# Substitutions in a nanobody against Ecm15p

The target is ExtraCellular Mutant, Ecm15p, from Desulfurella.

Target sequence, possibly one domain of the protein: MAVCGITVIPIGTSSPSVSACIAKVVSLIKESSFKVMPTPIGTAIEGELEEILKLIPKVRDTIYSEGLNRVVMNVYIDERNDKQLTLKGKMESLENKLGGKV

Starting nanobody (VHH), numbered sequentially along the chain: QVQLVESGGGLVQAGGSLRLSCAASGFLYGTYLMGWYRQAPGKQRELVAAIELGDRLDYADFVKGRFTISRGNAKNTVYLQMNSLSVEDTAVYYCATFGSDSEDYKPYWYWGQGTQVTVSS

Computed backbone of the complex, before any changes:
Amino acid sequence: MAVCGITVIPIGTSSPSVSACIAKVVSLIKESSFKVMPTPIGTAIEGELEEILKLIPKVRDTIYSEGLNRVVMNVYIDERNDKQLTLKGKMESLENKLGGKV
Amino acid sequence: QVQLVESGGGLVQAGGSLRLSCAASGFLYGTYLMGWYRQAPGKQRELVAAIELGDRLDYADFVKGRFTISRGNAKNTVYLQMNSLSVEDTAVYYCATFGSDSEDYKPYWYWGQGTQVTVSS
């Protein structure tokens, strides 16, 4: 079990198309089977790492389907094999490591 | 309400330099990217330079090492040092940030009013 932080930055030029991208990505993540928590610096996801990684190209595909040609994604992965991580205990750490000050 | 205020634009001869400044005010629950876009007449707005999460720097290919983005000592301030300017750099330069102003942490793009940069030959 891993706790992942994902940020998705659609690089576009038009406010309406970027807004549609953001809404579709949010829906895709919320409809997944993972435990999900919004945070100030992205979305925290709890689940099996291999399954979480399958979500990443789906997010990319969603962005491109809206007509954008570039997306920047940041993926932070925290996993240990001696304890089970929880989303609540990791939220502050994810905010710090993802550099929310910018 | 989030506000971005640009300064430092103006008229400059080719080969010259300008330093653009952007100050952000208002409350953001999180910021994923802060940087600069530009728009020349009849063209789409395009990314010039950005500071992303983890202080990752992102420059457009056309920058070719001529511009440098940096953060100021004051919070929520970014600079764009523009050297070796050419007429092709003539555009309105917009400060931009991608972040959330709500407790649901949904991010949006926020834009300044823009500052004109004009490079004469």

Every structure and binding effect described here comes from computation, and none has been measured.

## Candidate 1: Y105F

Q: What happens when Y105F removes the hydroxyl from Tyr105 in the nanobody's CDR3 loop?

A: Predicted affinity decreases. Tyr105 rests against target Pro38, Thr39 and Pro40, whereas the phenylalanine variant cannot be placed with confidence. Both have an aromatic ring, so the polar tip may matter, although it shows no hydrogen bond to the target here. The starting design remains the current lead.

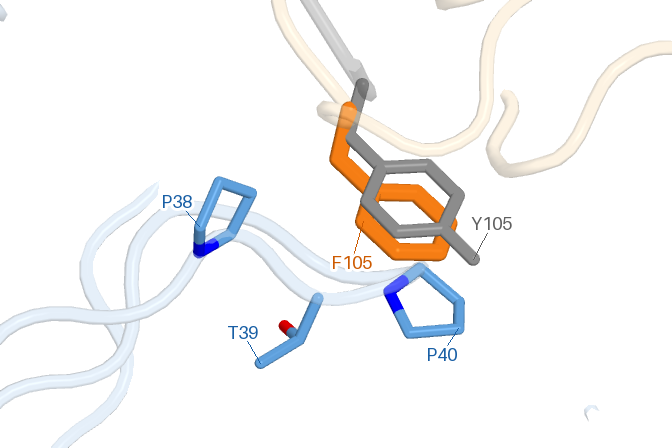
Y105F beside target Pro38, Thr39 and Pro40, with the old side chain in gray, the new one in orange and target residues in blue. These views use one predicted model apiece and draw its polar contacts as dashes; the text follows the consensus of the predictions, so the two can differ.

## Candidate 2: Y105W

Q: How does a larger ring at the same position, Y105W, compare?

A: This candidate is less likely to bind, by the model. Tyrosine's contacts with target Pro38 through Pro40 give way to an uncertain binding arrangement. Tryptophan's double ring may be hard to accommodate in this setting, and Tyr105 stays.

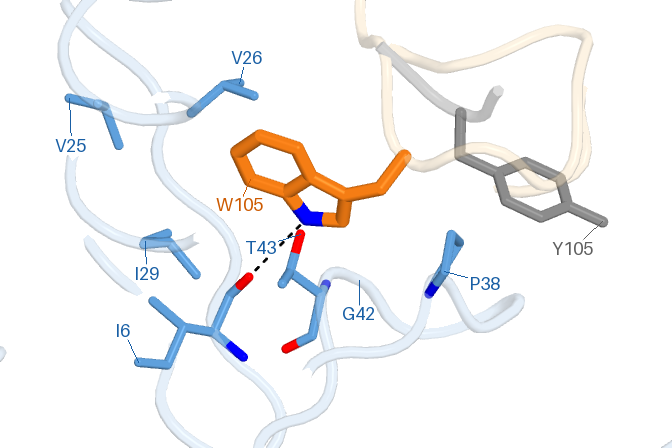
Y105W with surrounding target residues, including Val25, Val26 and Pro38.

## Candidate 3: Y32L

Q: In CDR1, Y32L trades an aromatic ring for a branched aliphatic side chain. What follows?

A: Predicted affinity increases greatly. Tyr32 touches target Thr7, Ile9, Ile41 and Gly42 and hydrogen bonds to the Gly42 backbone. Leucine keeps the first three partners and lets go of Gly42.

Nearby, binder Tyr105 leaves target Pro38 through Pro40, while binder Tyr29 and Ser100 settle against Pro40, the serine also bonding to its backbone. A compact side chain probably fits this largely hydrophobic patch better and lets the loops rearrange. Y32L is carried forward in the current lead.

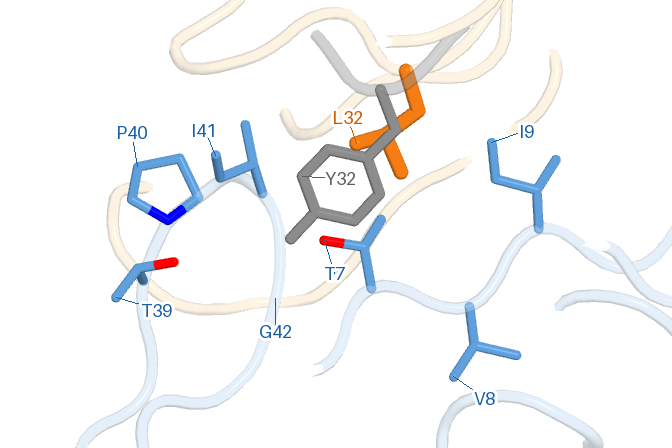
Y32L among target residues including Thr7, Ile9, Ile41 and Gly42.

## Candidate 4: L32P

Q: What does proline do at this CDR1 position, through L32P?

A: It is expected to reduce affinity sharply. Leu32 lies against target Thr7, Ile9 and Ile41, but with proline the model finds no reliable placement. Proline restricts the backbone and lacks an amide hydrogen, so it may distort the loop. The current lead keeps Leu32.

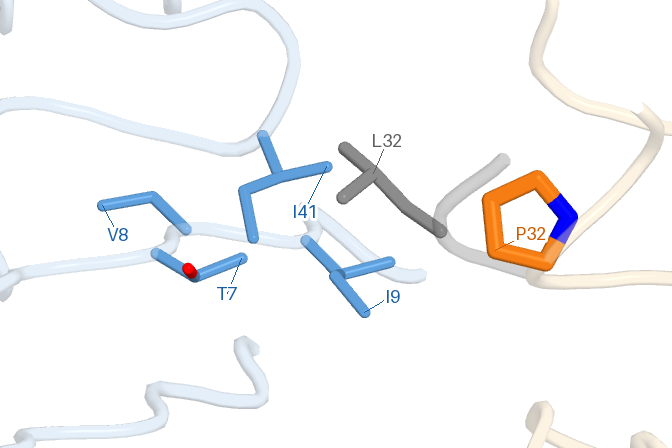
L32P laid onto the earlier design's pose, near target Thr7, Val8, Ile9 and Ile41.

## Candidate 5: G30V

Q: G30V gives a CDR1 glycine a branched side chain. How does the model respond?

A: Predicted affinity falls. Gly30 only grazes target Pro40 and Ile41, and valine merely brushes Ile41. The nanobody shifts: its Tyr105 returns to target Pro38 through Pro40, but its Leu53 loses target Thr7 and its Ser100 loses Pro40. The added bulk seems to move the binder without making a solid contact of its own, so Gly30 is retained.

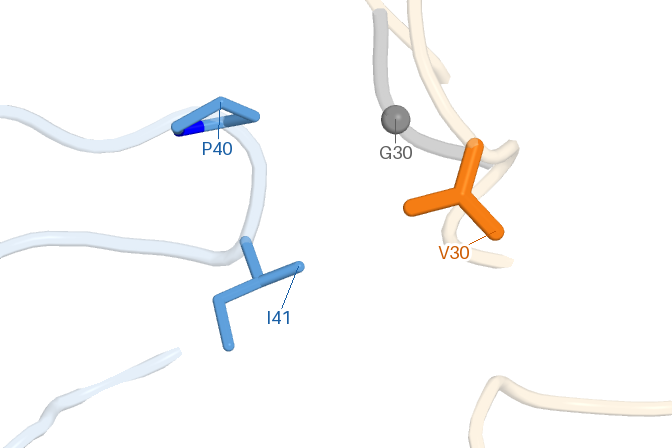
G30V next to target Pro40 and Ile41.

## Candidate 6: S100I

Q: What comes of S100I, which makes a small polar CDR3 residue larger and hydrophobic?

A: Binding becomes much less likely, by the model. Ser100 touches target Pro40 and hydrogen bonds to its backbone, while the isoleucine variant has no dependable pose. Isoleucine cannot offer a side-chain hydrogen bond, and its branching may crowd the loop. Ser100 stays.

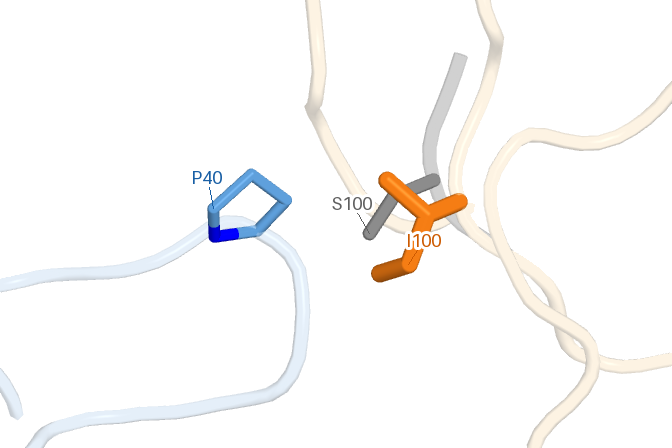
S100I beside target Pro40.

## Candidate 7: R56Y

Q: Arg56 in CDR2 sits near another positive charge, target Arg70. What is the effect of R56Y?

A: The substitution is expected to reduce affinity. Tyrosine removes the pairing of like charges but makes no lasting contact with the target. These contacts do not explain the loss, and the current lead is unchanged.

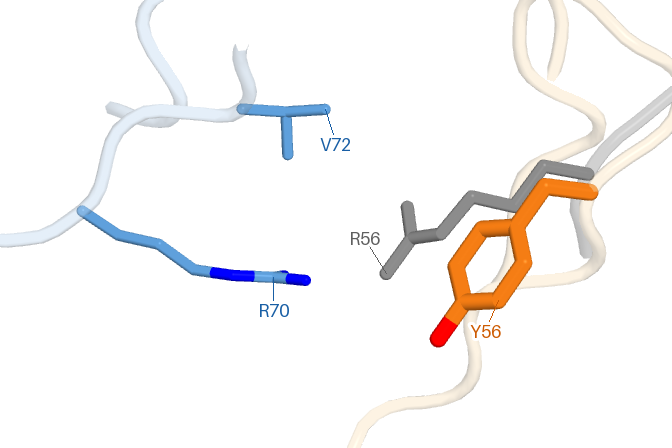
R56Y near target Arg70 and Val72.

## Candidate 8: S100Y

Q: Back in CDR3, S100Y carries the hydroxyl out to the end of a ring. How does it fare?

A: Predicted affinity decreases. Tyr100 touches target Pro40 and Ile41 but lacks serine's backbone hydrogen bond, and the nanobody changes position. Binder Gln44 gains a hydrogen bond to target Thr13, while binder Tyr37 loses one to Gly12. Binder Tyr105 trades target Val8 and Ile22 for Pro38. Making room for the ring apparently costs more than it returns, and serine is kept.

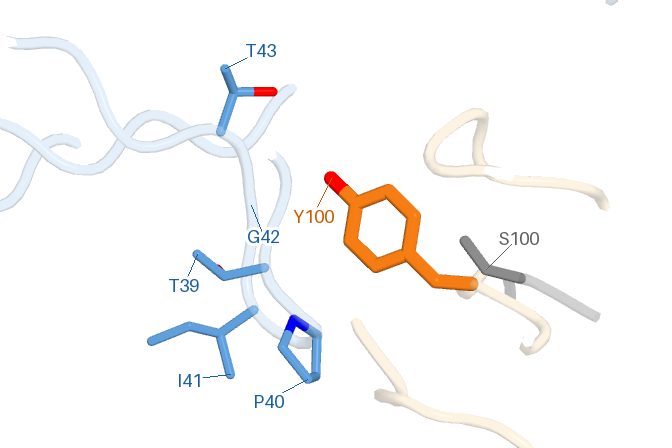
S100Y along the target stretch from Thr39 to Thr43.

## Candidate 9: R56V

Q: What if R56V puts a short, nonpolar side chain in CDR2?

A: The model rates this candidate far less likely to bind. Arginine's charge near target Arg70 is gone, yet no trustworthy pose emerges. Valine might alter the loop's shape, though the contacts give no clear cause. The substitution is dropped.

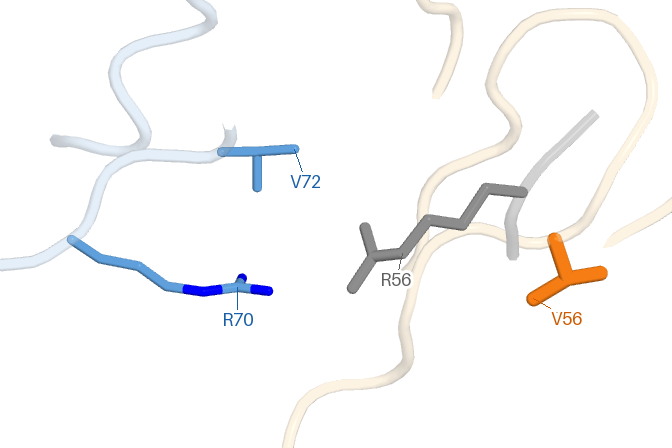
R56V laid onto the earlier design's pose, with target Arg70 and Val72.

## Candidate 10: R56D

Q: R56D reverses the binder's charge near target Arg70. Which way does the prediction go?

A: Predicted affinity drops steeply. Aspartate could in principle replace repulsion with a salt bridge, but the model cannot settle on a complex. With aromatic, aliphatic and acidic replacements all losing ground, Arg56 may have a structural role that its target contacts do not reveal. It remains in the current lead.

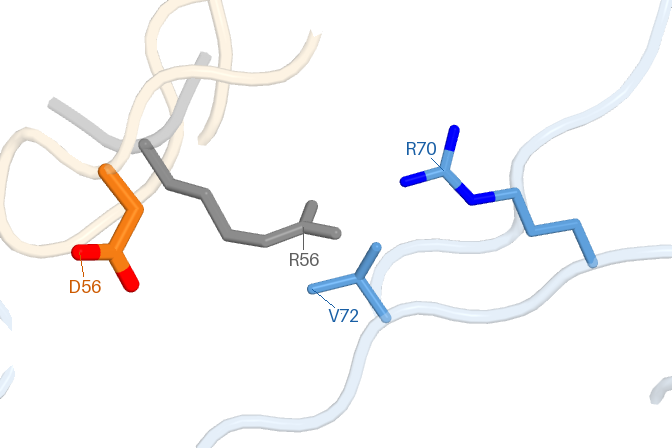
R56D shown with target Arg70 and Val72.

## Candidate 11: Y29M

Q: How does Y29M, exchanging a CDR1 ring for a flexible chain, affect the design?

A: It is expected to reduce affinity. Methionine touches target Pro40 just as tyrosine does, but binder Ser100 loses its hydrogen bond to that residue and binder Tyr108 parts from target Ser19. Aromatic rings often stack well on proline, and this one may help steady the surrounding interface. Tyr29 stays.

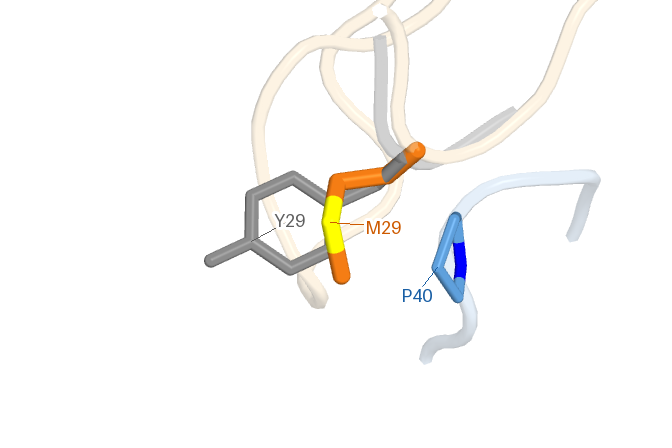
Y29M next to target Pro40.

## Candidate 12: W109Y

Q: Near the end of CDR3, W109Y introduces a smaller ring with a hydroxyl. What is the result?

A: Predicted affinity increases. In the current lead, Trp109 leans on target Val18. Tyrosine preserves that contact and adds a hydrogen bond to the backbone of target Pro10, so it appears well suited to a spot with both nonpolar surface and an accessible backbone group. The gain comes despite lost hydrogen bonds from binder Tyr37 to target Gly12 and from binder Ser100 to target Pro40. W109Y joins Y32L in the current lead.

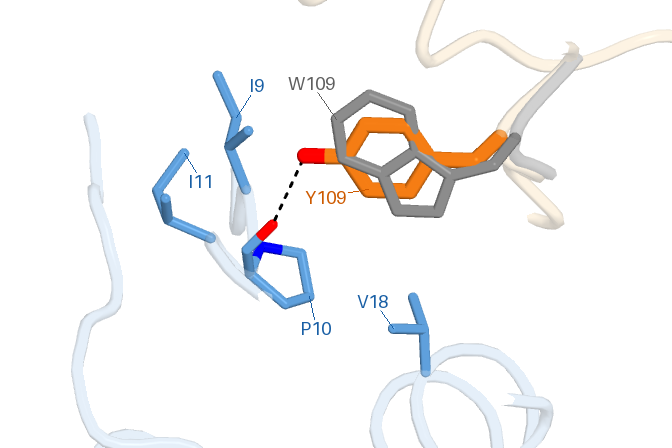
W109Y with target Ile9, Pro10, Ile11 and Val18.

## Candidate 13: S100W

Q: Binder Ser100 now touches target Pro40 without a hydrogen bond. What does S100W do here?

A: A large decrease in affinity is predicted. Tryptophan still meets Pro40, but binder Tyr29 loses its own contact there. Binder Leu53 also leaves target Gly99, and binder Tyr105 swaps target Ile41 for Pro38. Since there is no serine hydrogen bond to Pro40 left to lose, crowding is the likelier explanation. Ser100 is retained.

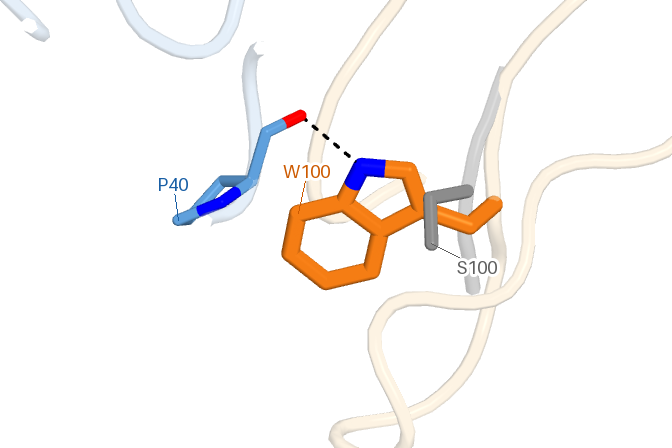
S100W beside target Pro40.

## Candidate 14: E52I

Q: Glu52 in CDR2 lies against target Val72. What changes when E52I makes it hydrophobic?

A: Predicted affinity is about the same. Isoleucine keeps the Val72 contact, while neighboring binder Leu53 gains target Ile9 and loses Thr7, Leu98 and Gly99. A better chemical match to valine may be offset by that rearrangement. The current lead keeps Glu52.

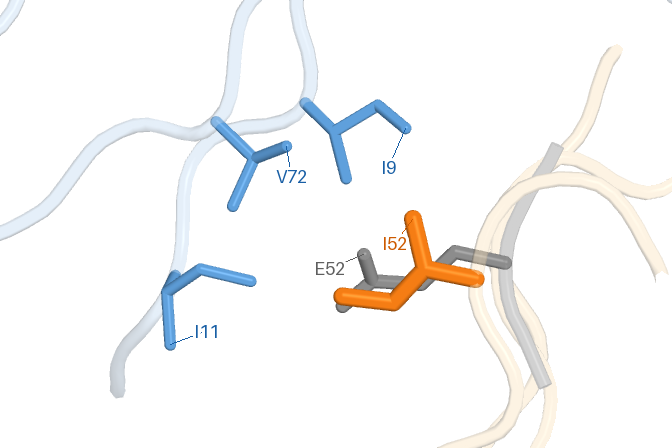
E52I near target Ile9, Ile11 and Val72.

## Candidate 15: Y105W revisited

Q: Binder Tyr105 has different neighbors than it had at the start. How does Y105W fare now?

A: By the model, binding is about as likely as before. Tyr105 here contacts target Ile22, Ile41 and Gly42 and hydrogen bonds to the Val8 backbone. Tryptophan gives up that bond but adds packing against Val8 and Val26, and both residues make a main-chain hydrogen bond with target Thr39. Elsewhere, binder Leu32 loses target Thr7 and binder Leu53 loses Asn74.

Gains and losses seem to balance, so Tyr105 stays. The same substitution lowers predicted affinity in the starting design, a reminder that context matters.

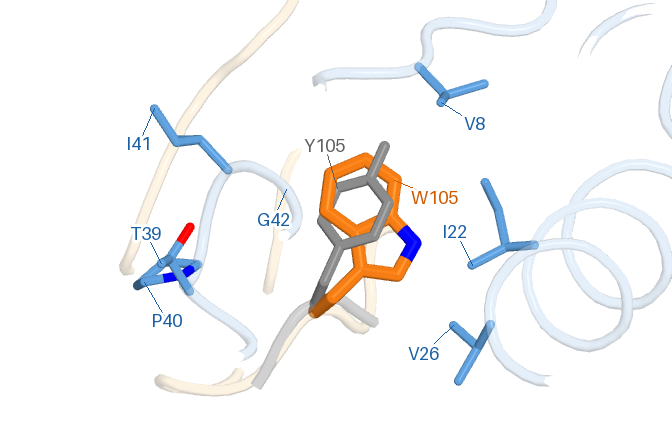
Y105W among target residues including Val8, Ile22, Val26 and Thr39.

## Candidate 16: Y109G

Q: What happens when Y109G removes this CDR3 side chain altogether?

A: It is expected to reduce affinity greatly. Tyr109 covers target Val18 and bonds to the Pro10 backbone, and without it the nanobody has no convincing placement. The missing ring and hydroxyl, perhaps along with a more flexible loop, are plausible causes. Tyr109 remains.

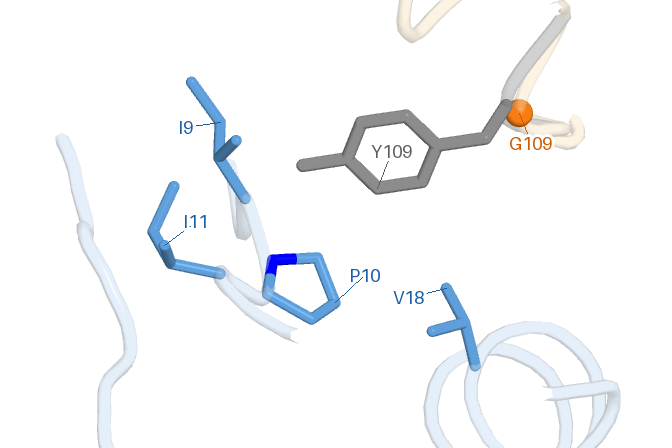
Y109G laid onto the earlier design's pose, with target Ile9, Pro10, Ile11 and Val18.

## Candidate 17: L32S

Q: How does CDR1 respond to a small polar residue, through L32S?

A: Predicted affinity holds roughly steady. Of leucine's target partners, Thr7, Ile9 and Ile41, serine keeps only Ile9, and binder Leu53 loses target Leu98 and Gly99. This tolerance suggests that the benefit of Y32L owes more to removing tyrosine's bulk than to leucine's hydrophobic contacts. Leu32 stays in the current lead.

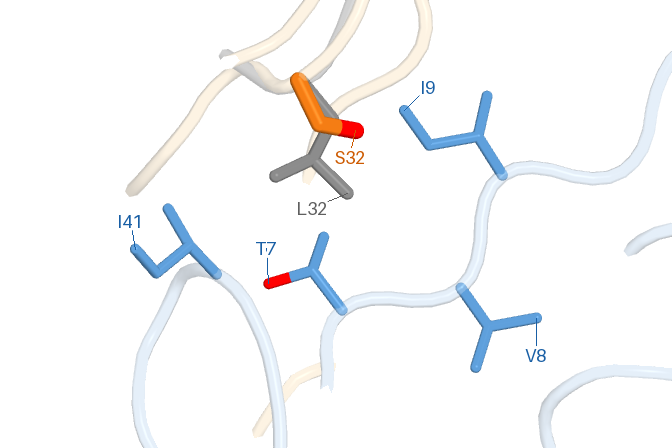
L32S near target Thr7, Val8, Ile9 and Ile41.

## Candidate 18: K106I

Q: K106I replaces a flexible, charged CDR3 residue with a branched nonpolar one. What is the effect?

A: This substitution is expected to enhance affinity. Lys106 has no consistent target partner, whereas isoleucine meets Val26 on a target helix, plausibly burying nonpolar surface on both sides. Binder Tyr105 also gains target Pro38, and binder Leu53 picks up target Ile41 while leaving Asn74, Leu98 and Gly99. K106I is carried forward alongside Y32L and W109Y.

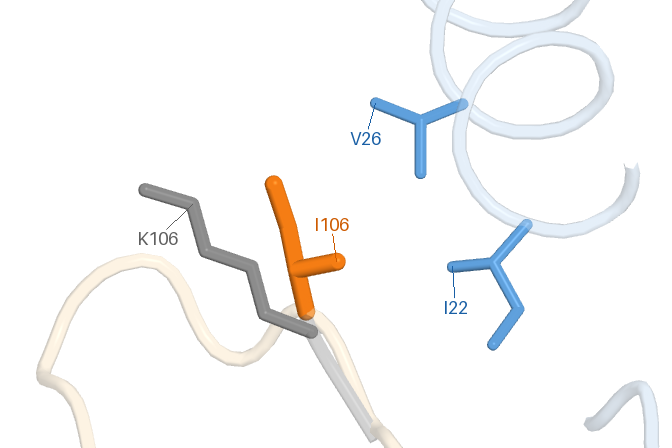
K106I beside target Ile22 and Val26.

## Candidate 19: Y105H

Q: What does a smaller, polar ring do in CDR3, with Y105H?

A: Predicted affinity is essentially unchanged. Tyr105 once again lies along target Pro38, Thr39 and Pro40, and histidine covers the same stretch. Binder framework residue Arg45 gains a contact with target Ser14. Another flat ring with a polar edge appears sufficient here, and the current lead keeps tyrosine.

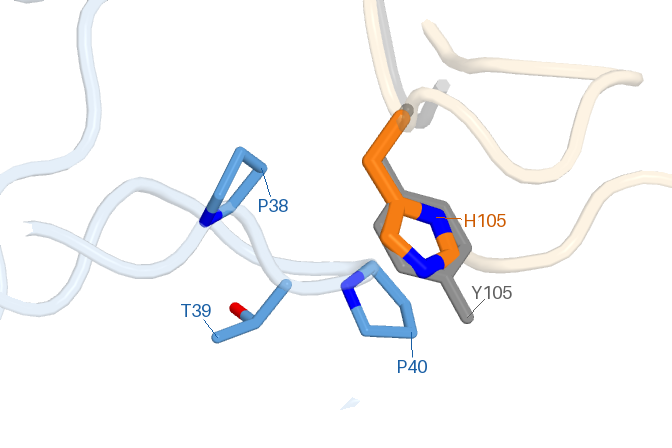
Y105H with target Pro38, Thr39 and Pro40.

## The resulting design

The best design overall carries Y32L, K106I and W109Y. By the model it is far more likely to bind than the starting nanobody, although confidence in its predicted interface is only moderate.

Final sequence: QVQLVESGGGLVQAGGSLRLSCAASGFLYGTLLMGWYRQAPGKQRELVAAIELGDRLDYADFVKGRFTISRGNAKNTVYLQMNSLSVEDTAVYYCATFGSDSEDYIPYYYWGQGTQVTVSS

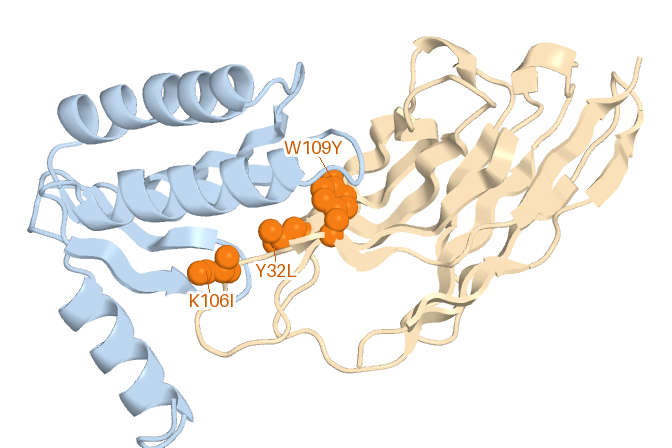
The whole final complex, with the target in pale blue, the binder in pale orange and side chains that differ from the start as orange spheres.

## What this target wants from a binder

The predictions favor a largely hydrophobic interface over the target's Ile9 and Pro10, its Pro38 to Ile41 stretch, and its helical Val18, Ile22 and Val26. Binder Leu32, Leu33 and Phe98 gather around target Ile9, with Leu53 on Thr7 and Ile41 and Tyr108 on Ile22. Framework Gln44 and Leu47 meet target Thr13 and Ile11, and binder Asp58 forms a salt bridge with target Arg70. Of these binder positions, only 32 is tested by substitution.

In CDR3, the model prefers isoleucine over lysine at 106, facing target Val26, and tyrosine at 109, where it combines packing with a backbone hydrogen bond. Position 105 suits a ring with a polar group: tyrosine is never bettered, histidine matches it in the final setting, and tryptophan depends on context. In CDR1, an aromatic ring is favored at 29 and a compact leucine or serine at 32. CDR2 position 52 accepts either glutamate or isoleucine.

The predictions argue against added bulk at binder Gly30 or Ser100, proline or tyrosine at 32, glycine at 109 and, at least in the starting design, phenylalanine at 105. They also favor keeping Arg56, which outperforms every replacement tried despite its closeness to target Arg70.